# Shaping a minibinder for 7,8-dihydroneopterin aldolase

Let's begin with a tryptophan. It sits on a strand of our target, 7,8-dihydroneopterin aldolase from Planctomycetes bacterium Poly30, and together with a nearby methionine it makes a greasy patch among charged side chains.

Here is the target: MIATLPAPSAGPLPMNDPQHVATGGSPLAGLDLVTIRNLRAWTLIGVHPHEREMRQELRIDVWLGTDTRGAAAGDDLEKAIDYSAVCKAFREHAGQAQHLLVETLAEDFARIALERFGARAVRVSVEKPDAVPGTDAVGVLIDRPR

And here is our starting minibinder, 74 residues long: SREEELRREIRELAREMAESGNESLQFLARIVEKVLRDPEKRRQPPSAEQKPGEGFTLSDLLEFVRRMIEKARQ

The two are predicted to dock like this:
């Protein structure tokens, strides 16, 4: 007698594919997305000695999971995610941060989006365009539920 | 003008840094070129020693660049 068990949840989330929206596994599935594209912010980031001496400009993309219908129904600013305030909060946080890892900074941004701005889920891409010659950028992409 | 002179001095040093064979200076050169291209970026200091949001003049940038070049020579 062989019990047929479905596999546990698939392996790790596809952290490096910004267009990946996993069916059934993505915290963004089924949500409307408020988007912020190409947000520029300066921070201290990286483990190399030269990275500890000077800030570098990040490229940040954010997808904030929500339901936009409530705000739209009454044209109600109070029910909308304030994406301008999100950008300001991310820039302010980046300016004060001194992390070694972009992973840590990305977690900070996700937490801010979820805890301060009411996102039901968030996708954050944080890139270092100047870090590695011969690349357009290097960085991380994360999805986080509430 | 003084601004034009500062820009010329900084740009020449950035070229020296980019051509130096030193990875730290080459990284710095890329950041400096961004700052010179866009006045908005001069309000966001590249130096770790300055607080975010403080003003950052071309004179500040020149001093920073000179200090980093001297540090690399040691």
């Amino acid at each position: 007698m062989i019990a047929t068990l479905p596999a546990p949840s698939a392996g790790p989330l596809p952290m490096n594919d910004p267009q990946h929206v996993a069916t059934g596994g993505s915290p963004l599935a089924g949500l409307d997305l408020v988007t912020i594209r190409n947000l520029r912010a300066w921070t201290l980031i990286g483990v190399h000695p030269h990275e500890r001496e000077m800030r570098q400009e990040l490229r940040i993309d954010v997808w904030l999971g929500t339901d936009t219908r409530g705000a739209a129904a009454g044209d109600d600013l109070e029910k909308a995610i304030d994406y301008s305030a999100v950008c300001k909060a991310f820039r302010e946080h980046a300016g004060q941060a001194q992390h070694l890892l972009v992973e840590t900074l990305a977690e900070d941004f996700a937490r801010i989006a979820l805890e301060r701005f009411g996102a039901r889920a968030v996708r954050v891409s944080v890139e270092k365009p100047d870090a590695v010659p011969g690349t357009d950028a290097v960085g991380v992409l994360i999805d986080r539920p509430r | 003008s003084r601004e034009e002179e500062l820009r010329r001095e900084i740009r020449e040093l950035a070229r020296e840094m980019a051509e130096s064979g030193n990875e730290s200076l080459q990284f710095l050169a890329r950041i400096v070129e961004k700052v010179l291209r866009d006045p908005e970026k001069r309000r966001q200091p590249p130096s770790a020693e300055q607080k975010p949001g403080e003003g950052f003049t071309l004179s500040d940038l020149l001093e920073f660049v000179r200090r980093m070049i001297e540090k690399a020579r040691q």

Every structure and outcome here is computed, and none has been confirmed by experiment.

The binder's second helix lies across that patch, target W42 and M54. The loop that follows runs along target R55, and the third helix reaches target E53. Each step mutates the best design so far, and the mutations are always in the binder.

## 1. K34E/P52V

Here's what K34E/P52V does to this binder: it lowers predicted affinity. Binder K34, on the second helix, forms salt bridges with target E57 and D130, while loop residue P52 rests against target G95. The variant can't be placed reliably, but a glutamate facing those carboxylates would plausibly be repelled, even with target R40 nearby. Losing the proline may also matter.

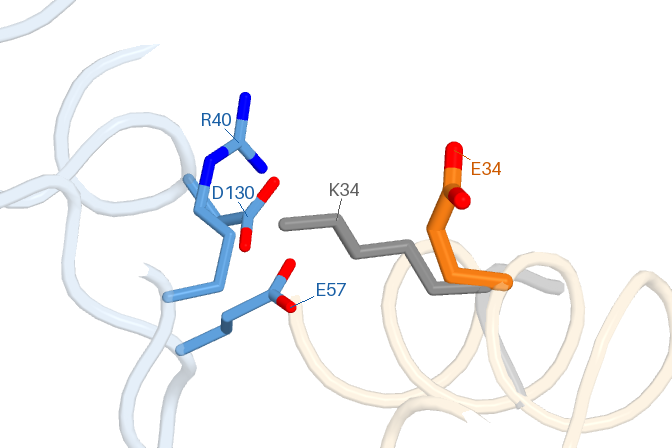
K34E, overlaid on the earlier pose, with the old side chain gray, the new one orange, and target R40, E57 and D130 blue. Here and below, any dashes link polar atoms that lie close in one sampled model; the text goes by what most predictions agree on, which may be fewer bonds.

## 2. F27Y/A48N

We try F27Y/A48N, and modelled binding drops. On the second helix, F27 touches target H50, M54, Q56 and D130. In the loop, A48 tucks against target L44 and E53, sharing a backbone hydrogen bond with the latter. With no trustworthy structure for the variant, we can only infer that extra bulk and polarity suit at least one of these spots poorly.

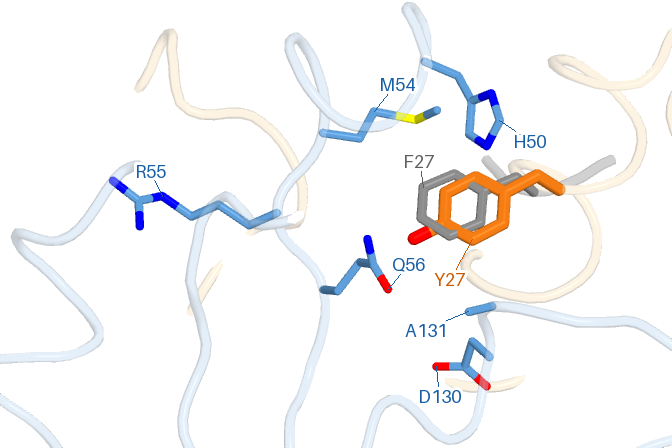
F27Y among target H50, M54, Q56 and D130.

## 3. S24D/R30N

It would seem that S24D/R30N leaves predicted affinity lower. Both positions are on the second helix, where S24 meets target H50 and R30 hydrogen-bonds to the backbone of target D130. The new contacts are uncertain. Asparagine may be too short to replace arginine, or aspartate's charge may be awkward to accommodate.

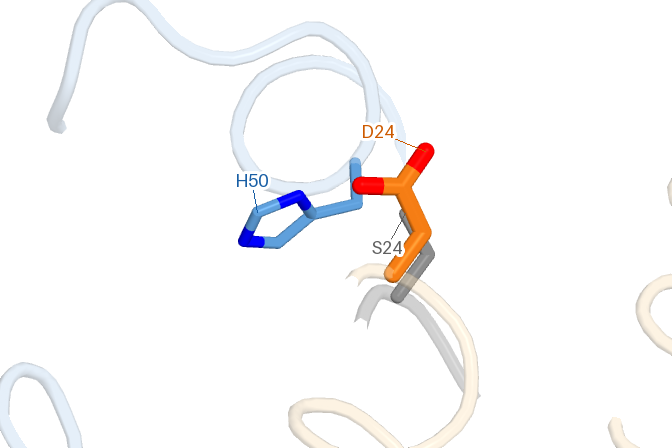
S24D beside target H50.

## 4. F27L/S47T

Computed affinity after F27L/S47T stands about level with that of the best design so far. Leucine keeps target H50 and D130 but gives up M54 and Q56, and binder I31 also loses target Q56. In the loop, T47 retains serine's backbone hydrogen bond to target R55. So an aromatic ring at 27 seems dispensable, unless threonine is hiding a cost. We stay with the starting design.

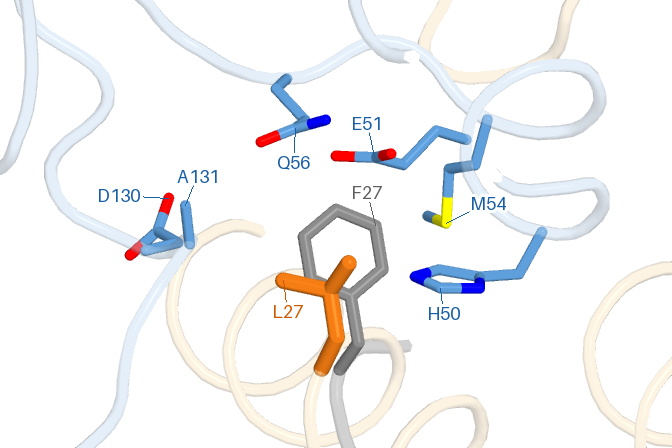
F27L with target H50, E51, M54, Q56 and D130.

## 5. P46S/P52A

The P46S/P52A variant is one to drop, as it's predicted to bind worse. Binder P46 pairs backbone to backbone with target R55, and P52 touches target G95. Where the variant sits is unclear. Serine has the same carbonyl to offer, but proline also restricts the chain, so removing both rings may leave the loop too floppy.

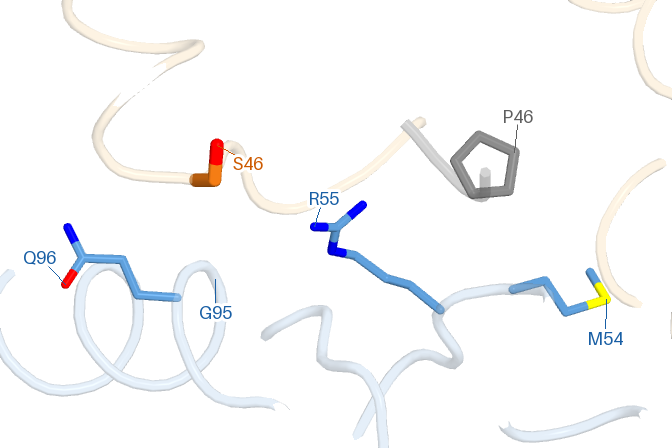
P46S, overlaid on the earlier pose, with target M54, R55, G95 and Q96.

## 6. F27A/I31S

We check F27A/I31S in silico, and it looks like a downgrade. Binder I31 is central, lying against target W42, M54, Q56 and D130, and F27 covers the adjoining surface one helical turn away. No dependable arrangement emerges for the variant. Shrinking both side chains probably removes much of the helix's hydrophobic face.

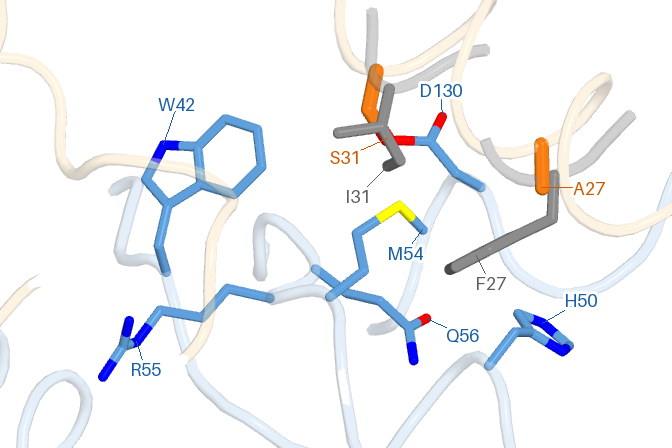
F27A and I31S facing target W42, H50, M54, Q56 and D130.

## 7. S24R/I31A

Here's what S24R/I31A does: it reduces expected affinity. Alanine is nonpolar but unlikely to span target W42 and M54 as isoleucine does, and arginine brings a long, charged chain to serine's place beside target H50. Either could be responsible, and the variant's placement is too uncertain to tell us.

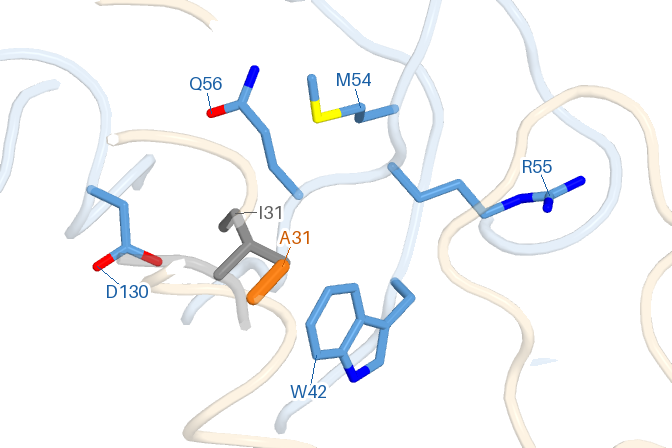
I31A opposite target W42, M54, Q56 and D130.

## 8. P46N/A48V

We try P46N/A48V, and binding falls in the prediction. The original loop residues hold their backbone against that of target R55 and E53. We have no firm view of the replacements, but asparagine may loosen the loop, and branched valine may crowd target L44.

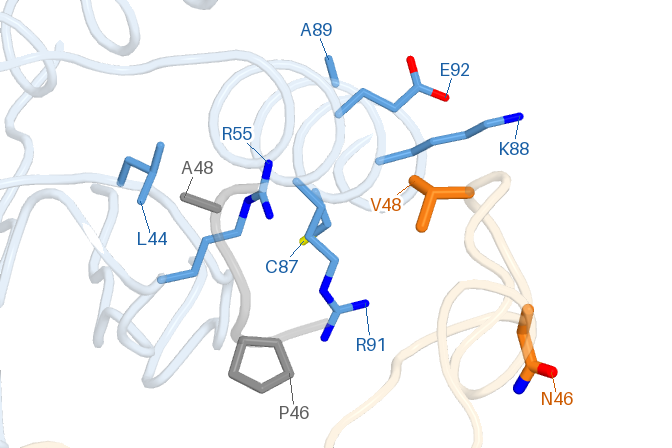
P46N and A48V, overlaid on the earlier pose, with target residues including L44 and R55.

## 9. R30M/I31M

R30M/I31M would seem to leave computed affinity lower. Methionine's side chain can't reproduce the hydrogen bond from R30 to the backbone of target D130. At 31, it replaces a compact, branched group over target W42 and M54 with a flexible one. The new geometry is unresolved, but being hydrophobic is apparently not enough for this pair.

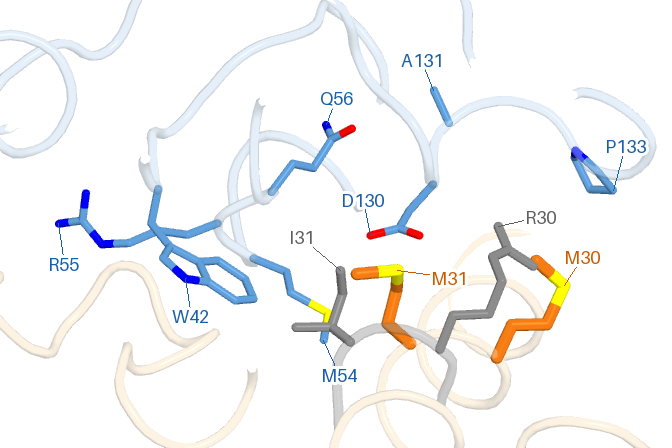
R30M and I31M near target W42, M54, D130 and P133.

## 10. Q44V/Q50F

Predicted affinity after Q44V/Q50F stands above that of the best design so far. Both mutations are in the loop. V44 touches target W42, as glutamine does, and a small nonpolar group may suit the indole better. F50 keeps the hydrogen bond to target R55, but that bond uses the binder's backbone, so it doesn't explain any benefit from the ring. Binder P52 also gains contact with target R55. We can't divide the credit, and both mutations go forward.

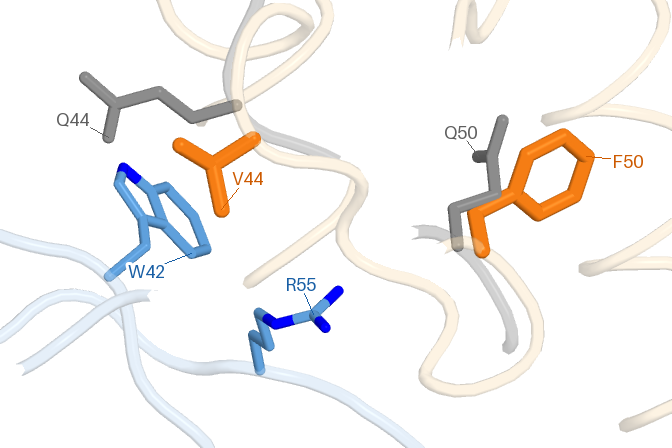
Q44V and Q50F with target W42 and R55.

## 11. K41Y/P46E

The K41Y/P46E variant gets set aside, with far worse predicted binding. Loop residue K41 lies against target W42 and forms a salt bridge with target E57, which tyrosine cannot do. Glutamate, meanwhile, removes proline's constraint beside target R55. Both are plausible costs, though we lack a reliable complex to check them against.

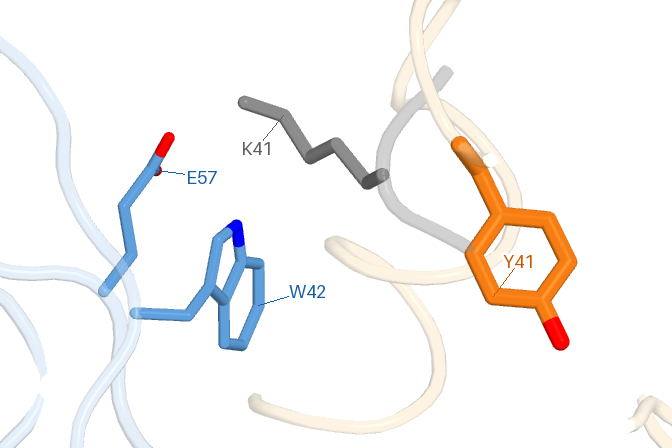
K41Y next to target W42 and E57.

## 12. P52K/K71S

Checked in silico, P52K/K71S looks like a weaker binder. K52 still reaches target G95 but loses proline's contact with target R55, whose positive charge may make it a poor neighbor for lysine. On the third helix, S71 gives up the salt bridge to target E53 and finds no lasting replacement. Either loss could explain the decline.

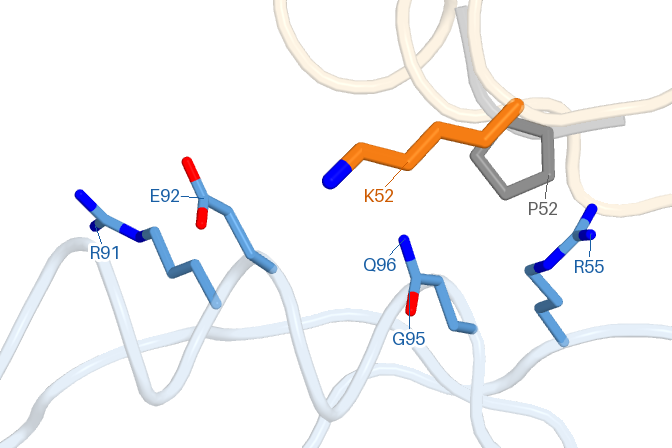
P52K near target R55, G95 and Q96.

## 13. L28H/P46E

Here's what L28H/P46E does to modelled affinity: it lowers it. On the second helix, H28 keeps leucine's contact with target M54 and adds packing against target H50, plus a hydrogen bond to its backbone. Neighbors shift too, with binder V32 gaining target M54 as F27 loses it.

But E46 lets go of target R55, and binder K41 loses its salt bridge to target E57. The disturbed loop may outweigh the gains, or burying a polar histidine may carry its own cost. New contacts don't guarantee a better design.

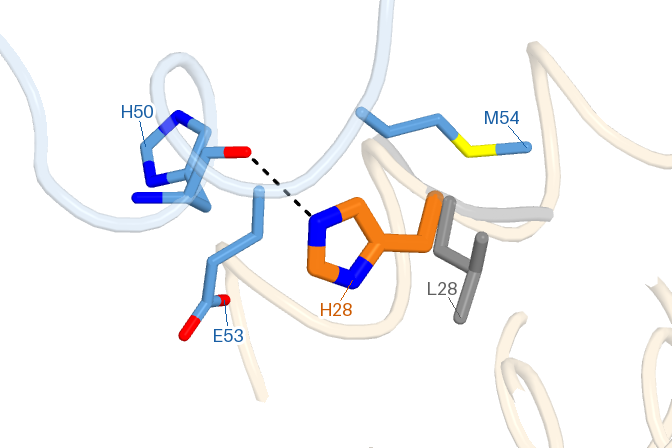
L28H with target H50, E53 and M54.

## 14. P46D/F50M

We try P46D/F50M, and predicted binding drops steeply. Both original residues hydrogen-bond to target R55 through their backbones, and the variant has no convincing placement. You might expect an acid to welcome a nearby arginine, but the bond at 46 is to that arginine's main chain. Loop shape probably matters more than charge here, though losing the phenyl ring may contribute.

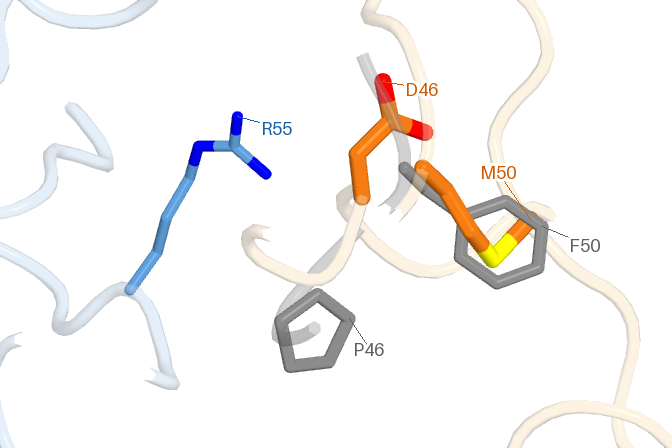
P46D and F50M, overlaid on the earlier pose, beside target R55.

## 15. R11E/S47I

It would seem that R11E/S47I leaves predicted affinity far higher. Position 11, on the first helix, makes no persistent target contact before or after, and I47 keeps serine's backbone hydrogen bond to target R55. What shifts is the second helix's packing: R30 gains target P133, V32 gains target M54, and K34 gains target W42. In exchange, F27 leaves target M54, and both F27 and K34 stop packing against target D130.

Branched isoleucine may stiffen the loop, while glutamate may act through overall charge. The contacts don't readily explain so large a gain. We carry both mutations forward.

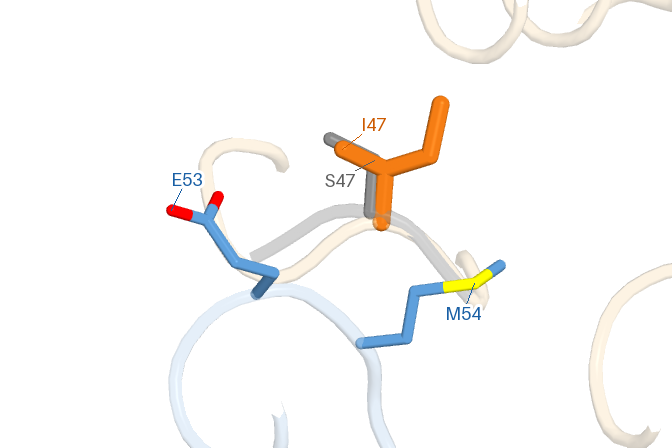
S47I alongside target E53 and M54.

## 16. I31M/I47L

Expected affinity after I31M/I47L stands below that of the best design so far. M31 keeps target M54 and D130 but trades target W42 for Q56. L47 retains the backbone bond to target R55 and adds contact with target M54. Losing the tryptophan is a likely cost, consistent with step 9, although leucine may also constrain the loop less than isoleucine does.

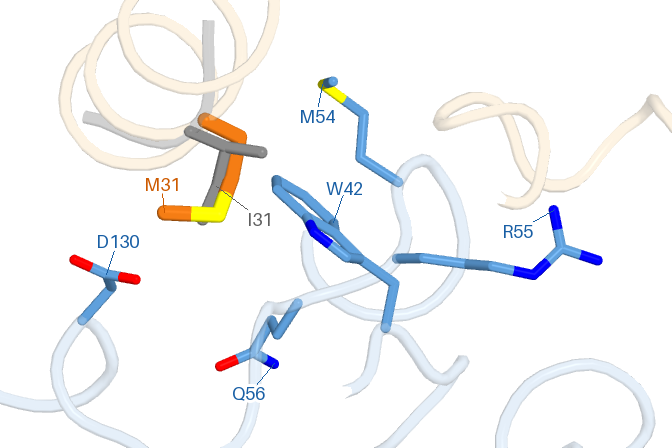
I31M among target W42, M54, Q56 and D130.

## 17. R7E/E33R

The R7E/E33R variant brings no real gain or loss in predicted binding. These positions, on the first and second helices, have no stable target contact with either charge. Elsewhere, binder K41 recovers target W42 and its salt bridge to E57, but also approaches the like charge of target R40. Binder D38 escapes the like charge of target E57, while K34 stops packing on that residue and P52 leaves target Q96. These shifts may cancel, and we keep neither mutation.

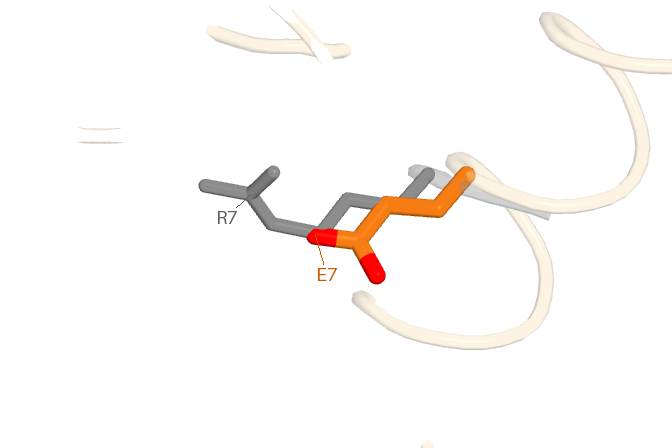
R7E, with no target residue near enough to draw.

## What this target wants

The best design overall comes from step 15 and carries R11E/Q44V/S47I/Q50F. Its interface is modelled with confidence, and it's predicted to bind far better than the start.

Here is its sequence: SREEELRREIEELAREMAESGNESLQFLARIVEKVLRDPEKRRVPPIAEFKPGEGFTLSDLLEFVRRMIEKARQ

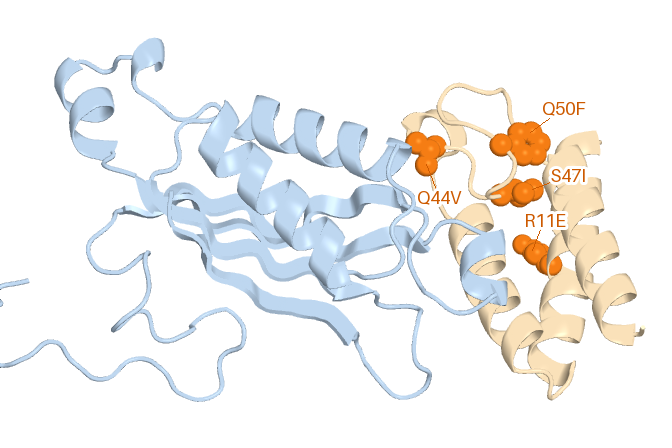
The final complex, with the target pale blue, the binder pale orange, and side chains that differ from the start as orange spheres.

First, the predictions favor a nonpolar cover over target W42 and M54, supplied by binder L28, I31, V32, V35 and V44, with F64 joining from the third helix. Isoleucine looks best at 31, since variants with serine, alanine or methionine all fare worse. Position 27 appears to accept phenylalanine or leucine.

Around that patch, they favor keeping long, positive side chains: K34 for target E57 and D130, K71 for target E53, and R30 for the backbone of target D130. Small residues seem preferable at binder 24 and 48.

Finally, they favor a loop that presents its backbone to target R55 and E53, with prolines at 46 and 52, isoleucine at 47 and phenylalanine at 50. Because the mutations come in pairs, each single preference is an inference. Still, the predictions argue against replacing those prolines, thinning the hydrophobic center, or removing the lysines that meet the target's acidic rim.